# Minibinder mutations against serine O-acetyltransferase

The target was serine O-acetyltransferase from the Terrabacteria group, possibly a single domain of it.

Target sequence: MNAIEHLIGFRNSIPKPFRRFITFLIQLYGADIPQTTQIGRNVRFPHNATGTVLHPNVVIKENCVIYQNVTIGRSDVEKPFTGDFELVIEEGCIVGAGAKILAAQGKPLHVGKKSMIGANAVLLCSTGDNEVWAGVPARKVGMRNQGN

Starting binder: SYLMAAMINAKIEAIPARLRRQMREEDRLVSELKSSGGKNEKELKAKIAAAGGEISASLKELLVALAQIDAVNDEIEAMNNQ

Computed backbone of the complex, before any changes:
Amino acid sequence: MNAIEHLIGFRNSIPKPFRRFITFLIQLYGADIPQTTQIGRNVRFPHNATGTVLHPNVVIKENCVIYQNVTIGRSDVEKPFTGDFELVIEEGCIVGAGAKILAAQGKPLHVGKKSMIGANAVLLCSTGDNEVWAGVPARKVGMRNQGN
Amino acid sequence: SYLMAAMINAKIEAIPARLRRQMREEDRLVSELKSSGGKNEKELKAKIAAAGGEISASLKELLVALAQIDAVNDEIEAMNNQ
Repeated sequence: MNAIEHLIGFRNSIPKPFRRFITFLIQLYGADIPQTTQIGRNVRFPHNATGTVLHPNVVIKENCVIYQNVTIGRSDVEKPFTGDFELVIEEGCIVGAGAKILAAQGKPLHVGKKSMIGANAVLLCSTGDNEVWAGVPARKVGMRNQGN
Repeated sequence: SYLMAAMINAKIEAIPARLRRQMREEDRLVSELKSSGGKNEKELKAKIAAAGGEISASLKELLVALAQIDAVNDEIEAMNNQ
């Protein structure tokens, strides 16, 4: 586990008044990972999440790998936040370096279980499970673990 | 070396546990101060300040240990990729 992974886990284990100090330490690493962002167990952040920005209301399920320079948040940035925002990275996903996963309010976005989002991809809609998506805008380009 | 990694990992497991105890104790002292109605205020404030100092020292130790483990993990990864 790297420093960011330890800090995220530690932040969840301490009383709430102290959590903002740990959030500040995470920011010194160059990552924006709010204490309200729900991060499941065994989520990895290679390169100490350098340049990664996560929206406060994003949910990242267990066993995901979120590479550096990833943005997961809102596409409708010109509109006020209403709270009608749902973005979930289901368990076991890999989000490649520099990927942007962007949801509009009122349009839930789920990245299906064990899916892979390619480096520098811009994903604007939900995926199924075990899918590989790449490009700008991202499109399905294959499947993961398509056994014979 | 792998021995150095094991020693640093032991610190990274121990320091968070100590910090949790220290933070819970400060929380308890703050709650006691709020419920005291001013009774023992000077003593409680002094204990809270001391607890804050212990937390700050333990946080500094954690940061040093985290920087050390990142460097060692990078070294081990490089050797395994030979």

All structures and binding outcomes here were computed, and none was measured.

## Trial 1: E26->N

With E26->N in the binder's first helix, predicted binding was weaker than for the starting design, which remained the baseline. The glutamate had rested against target F18, presumably through the carbon portion of its side chain. Asparagine is shorter and uncharged, but the mutant could not be placed reliably on the target, so it was unclear whether either difference mattered.

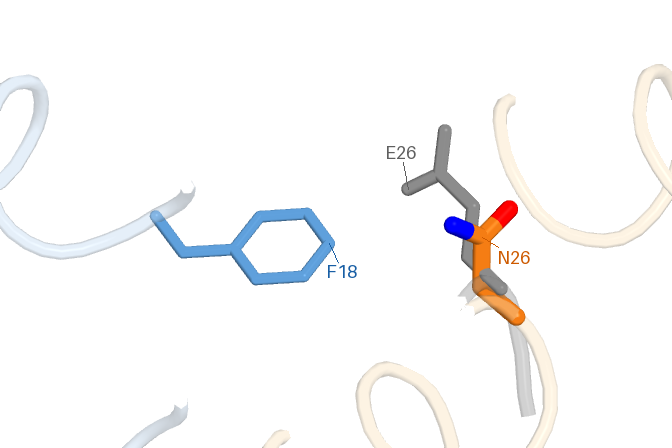
E26->N beside target F18, with the old side chain in gray, the new one in orange and target residues in blue. The close-ups each come from a single predicted structure, whose polar contacts are dashed; the text goes by what most predictions agree on, which may be fewer bonds.

## Trial 2: D70->N

D70->N, in the second helix, ranked worse than the baseline. The aspartate had made hydrogen bonds to the backbone of target A3 and to target N48. Asparagine has nearly the same shape, but replaces a charged oxygen acceptor with an amide donor. The mutant's binding mode was uncertain, though the loss suggested that this site preferred a carboxylate.

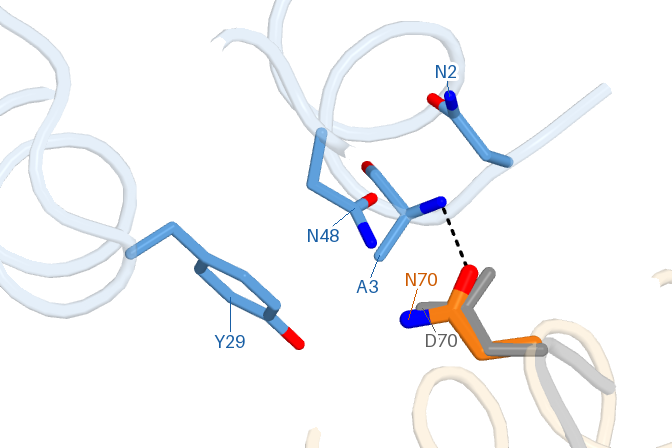
D70->N shown with target N2, A3, Y29 and N48.

## Trial 3: E26->Y, D27->M and L59->F

The modelled interface improved with E26->Y, D27->M and L59->F together, and this design became the baseline.

On the first helix, Y26 kept the contact with target F18. D27 had lain against target P15, whereas M27 also reached P17 and F18. On the second helix, L59 had only grazed target I22, while the larger F59 settled against both I22 and L25. Elsewhere, binder D70 gained a hydrogen bond to target Y29, and binder L66 lost its contact with target H6.

These proline, phenylalanine and aliphatic side chains offered a nonpolar surface, and covering more of it with hydrophobic groups plausibly explained the gain. The credit could not be divided among the mutations.

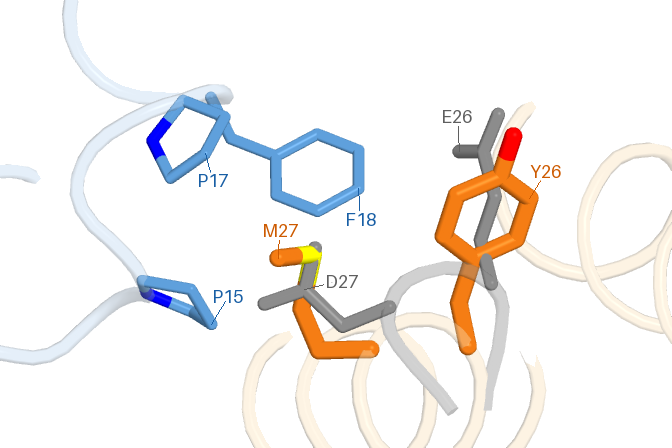
D27->M and E26->Y next to target P15, P17 and F18.

## Trial 4: E13->K, R24->K and I69->E

Combining E13->K, R24->K and I69->E gave a predicted loss, and the mutations were dropped. All the original residues were peripheral: binder E13 brushed target H6, R24 skimmed S13 and P15, and I69 lightly met M1 and A3. The set reversed one charge and put another near nonpolar target side chains. Either could have been costly, but those faint contacts and the mutant's uncertain placement settled nothing.

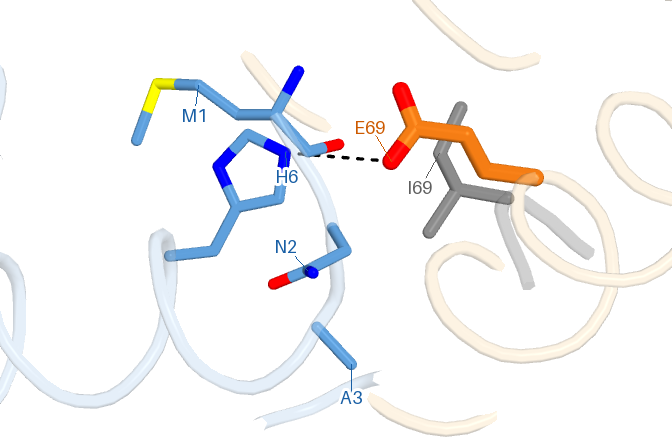
I69->E near target M1, N2, A3 and H6.

## Trial 5: R20->K, Y26->L and N73->S

The variant carrying R20->K, Y26->L and N73->S was inferior to the baseline by the score. Binder R20 had lain along target S13 and I14, Y26 had met F18, and N73 had just reached M1 and N2. Lysine kept the positive charge, leucine gave up the aromatic ring, and serine shortened a polar side chain. No dependable model of the complex emerged to show which change was responsible.

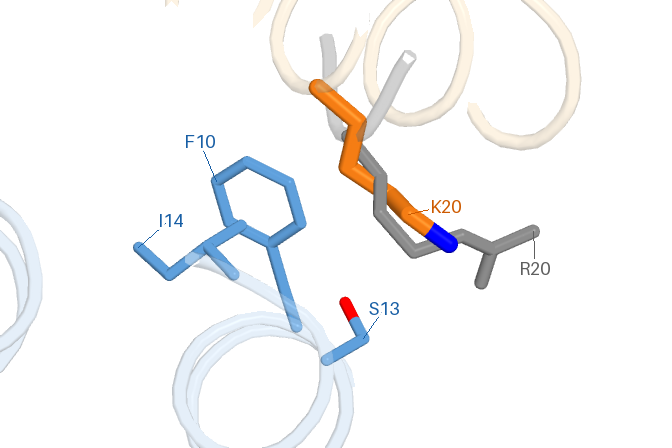
R20->K alongside target F10, S13 and I14.

## Trial 6: N9->M, R20->T and L62->K

Predicted binding was much weaker after N9->M, R20->T and L62->K. In the baseline, binder N9 hydrogen-bonded to target H6, R20 contacted S13 and I14, and L62 sat against F10. Methionine lacks the amide behind that hydrogen bond, threonine has little of arginine's reach, and lysine would bring a charge to a hydrophobic contact. Each was a plausible liability, although the mutant's position on the target was unresolved.

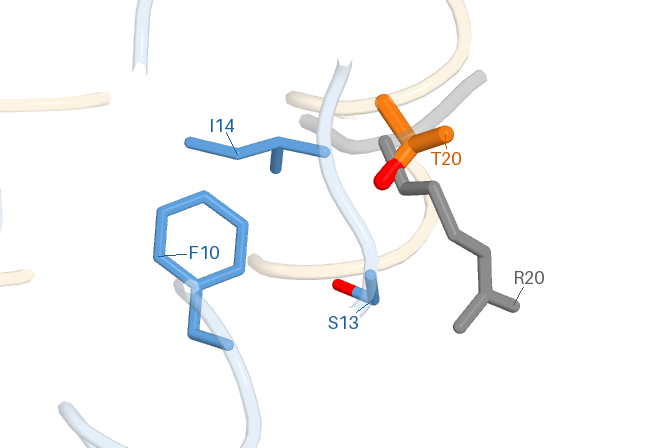
R20->T with target F10, S13 and I14.

## Trial 7: Y26->H

Y26->H ranked about level with the baseline and was not adopted. Tyrosine had rested on target F18, while the smaller, more polar histidine only grazed it. The hydrogen bond between binder D70 and target Y29 also disappeared. Neither interaction seemed to contribute much in this design.

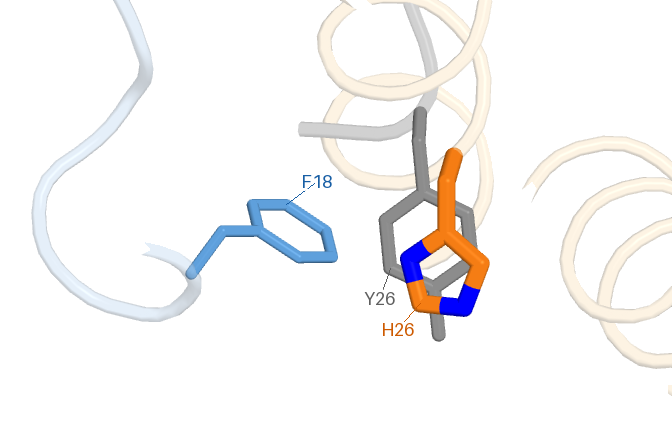
Y26->H beside target F18.

## Trial 8: I12->T, R20->L and M23->V

The modelled interface deteriorated sharply with I12->T, R20->L and M23->V, all in the first helix. Binder I12 had leaned on target H6, and R20 on S13 and I14. M23 had been nestled among target F10, I14, P15 and F18, a span that the short valine would probably struggle to fill. Threonine and valine are also relatively poor helix formers. With no trustworthy placement of the mutant, these remained possible explanations only.

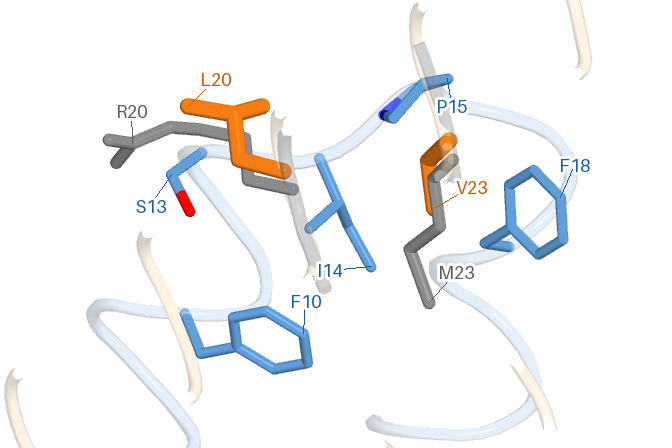
M23->V and R20->L with target F10, S13, I14, P15 and F18, the variant overlaid on the earlier design's pose.

## Trial 9: R20->K

On its own, R20->K left predicted binding essentially unchanged, so the baseline kept its arginine. Lysine held the contact with target S13 but not I14, and the bond from binder D70 to target Y29 was again absent. Another long, positively charged side chain was apparently adequate here. The loss in trial 5 therefore more likely came from the other mutations or from the combination.

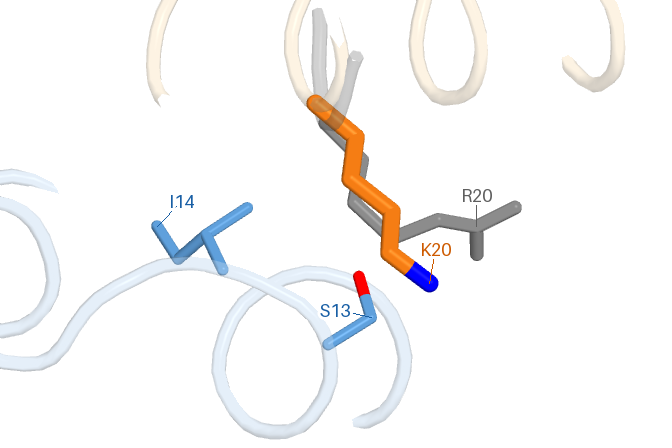
R20->K next to target S13 and I14.

## Trial 10: M23->L

The single mutation M23->L ranked far worse than the baseline. Methionine had contacted target F10, I14, P15 and F18, and the leucine variant could not be positioned with any confidence. Both residues are hydrophobic and similar in volume, so shape was the likely issue: a flexible, unbranched chain can thread between side chains where a branched one cannot. That reading also fitted the large loss in trial 8, which included valine here.

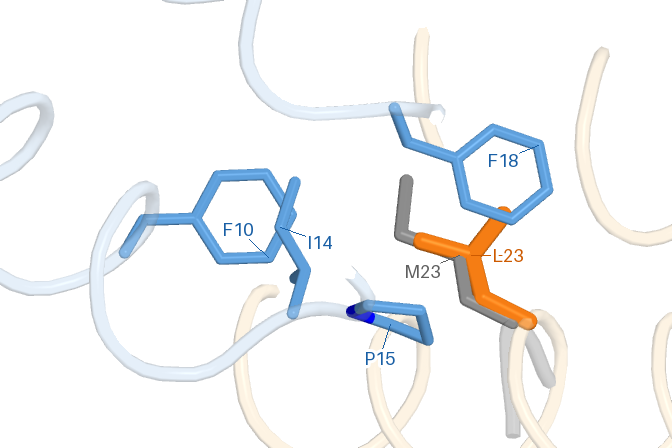
M23->L among target F10, I14, P15 and F18.

## Trial 11: Y26->S

Y26->S was comparable to the baseline by the score and was not carried forward. Serine made no consistent contact with the target, giving up tyrosine's interaction with F18, and binder D70 again lost its bond to target Y29.

The ring thus looked dispensable, which pointed to M27, F59 or both as the source of the gain in trial 3. E26->N had been a loss in the starting design, perhaps because M27 was not yet there to help cover target F18.

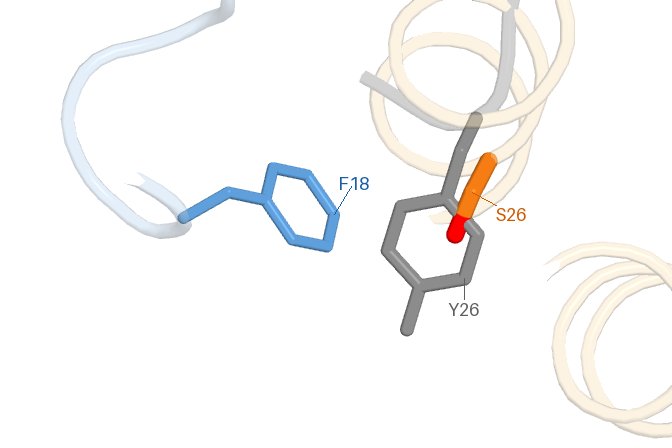
Y26->S near target F18.

## Trial 12: R20->H, L62->A and E77->Y

A predicted loss followed R20->H, L62->A and E77->Y, leaving the baseline in place. Binder R20 had contacted target S13 and I14, L62 had covered part of F10, and E77 had only brushed H47. Histidine is shorter than arginine and mostly neutral, while alanine would probably leave a gap beside target F10. The mutant's binding mode was too uncertain to separate these effects from that of the added tyrosine.

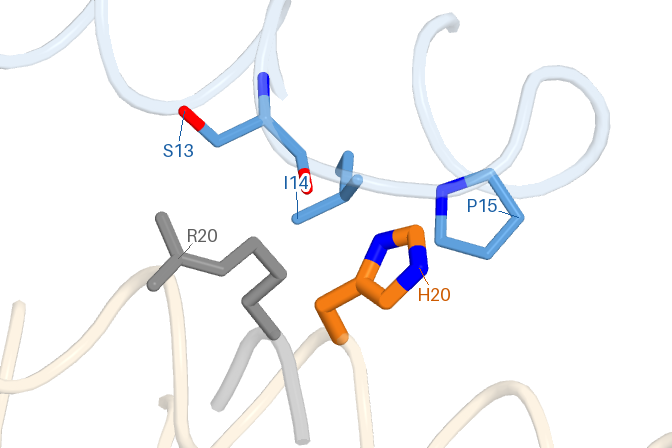
R20->H with target S13, I14 and P15.

## Trial 13: I8->V

Predicted binding was stronger with I8->V, which joined the baseline. Neither isoleucine nor valine at this first-helix position made lasting contact with the target, so the contacts did not explain the gain. Removing one carbon may have subtly altered the binder's own packing.

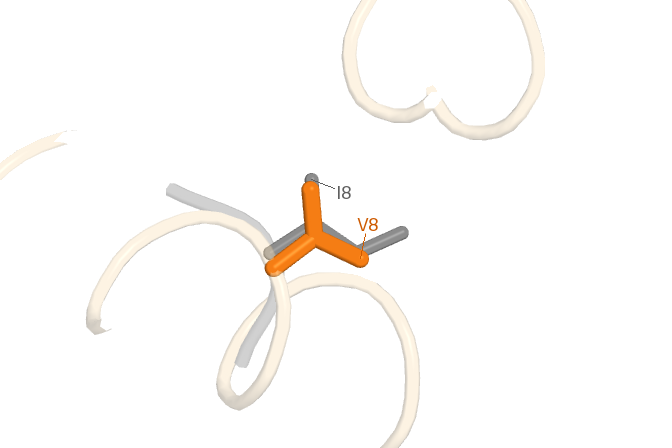
I8->V, with no target residue close enough to be drawn.

## Trial 14: D70->A

D70->A was inferior to the new baseline by the score and was discarded. The aspartate had rested against target A3, hydrogen-bonding to its backbone and to target N48. Alanine, which has no polar side-chain group, maintained none of these contacts. Together with the asparagine result in trial 2, this suggested that the carboxylate anchored this end of the interface.

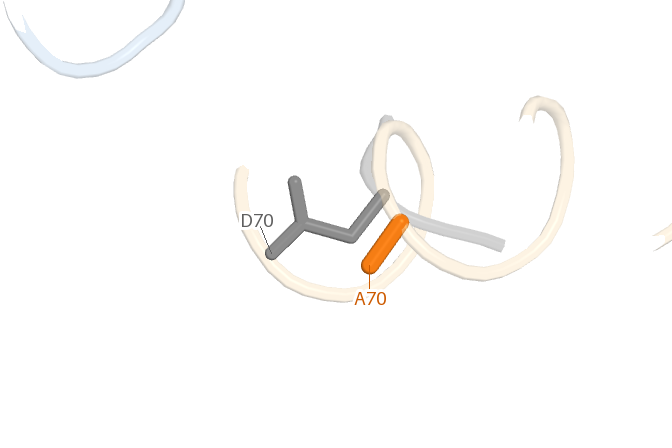
D70->A with the old binder overlaid on the new pose and no target residue close enough to be drawn.

## Trial 15: R20->Y, Y26->M and L66->F

R20->Y, Y26->M and L66->F together produced a large predicted loss. Binder R20 had been hydrogen-bonded to target S13, Y26 had contacted F18, and L66 had fitted against A3 and L7. Since position 26 had tolerated histidine and serine, the new aromatic residues were the likelier causes. Tyrosine removed the flexible cation at 20, and phenylalanine may have crowded the target helix, but no reliable model of the complex was available to check this.

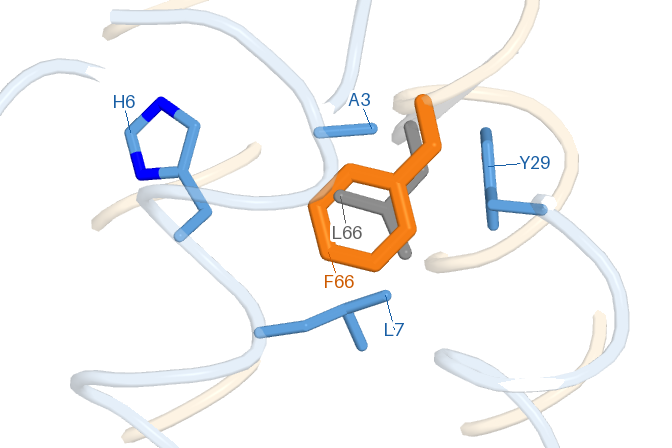
L66->F beside target A3, H6, L7 and Y29.

## Trial 16: P16->K

With P16->K, predicted binding was much stronger, and the mutation was kept. Proline had contacted target F10 from within the binder's first helix. Lysine preserved that contact and added a hydrogen bond to target H6, while binder N9 regained its own bond to H6.

Lysine probably suited this site because its carbon chain could lie against an aromatic ring while its amine reached a polar partner. Replacing proline also restored a backbone NH, which may have steadied the helix.

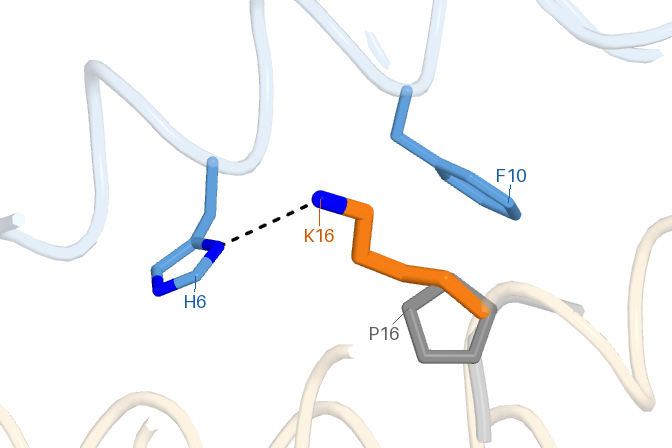
P16->K with target H6 and F10.

## The final design and the target's preferences

The best design came from trial 16 and carried I8->V, P16->K, E26->Y, D27->M and L59->F. It ranked far better than the start, and its interface was predicted with confidence.

Final binder: SYLMAAMVNAKIEAIKARLRRQMREYMRLVSELKSSGGKNEKELKAKIAAAGGEISASFKELLVALAQIDAVNDEIEAMNNQ

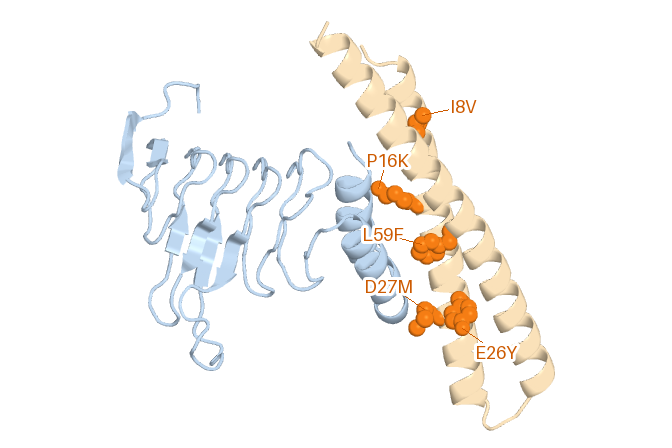
The final complex, with the target in pale blue, the binder in pale orange and side chains that differ from the start as orange spheres.

The predictions favored a hydrophobic center built around the unbranched binder M23, set among target F10, I14, P15 and F18. Around it, binder L19 and L62 covered target F10, M27 and I55 met F18, F59 met I22, L63 met L25, and L66 lay against A3, H6 and L7. Of these, only M23 was tested alone, and M27 and F59 arrived as part of a group.

At the polar sites, the models favored lysine at binder position 16, bonding to target H6 alongside N9, and a long cation at 20 beside target S13. They also favored aspartate at 70 for the backbone of target A3 and for N48, while its bond to Y29 appeared optional. Position 26 accepted tyrosine, histidine or serine once M27 and F59 were present, and valine was preferred to isoleucine at 8 for reasons the contacts did not reveal.

The clearest things to avoid, by these predictions, were a branched replacement for binder M23, loss of the carboxylate at 70, and proline at 16. A charged or tiny residue at 62, a bulky ring at 66 and an uncharged residue at 20 were also suspect, though each appeared only in combination with other mutations.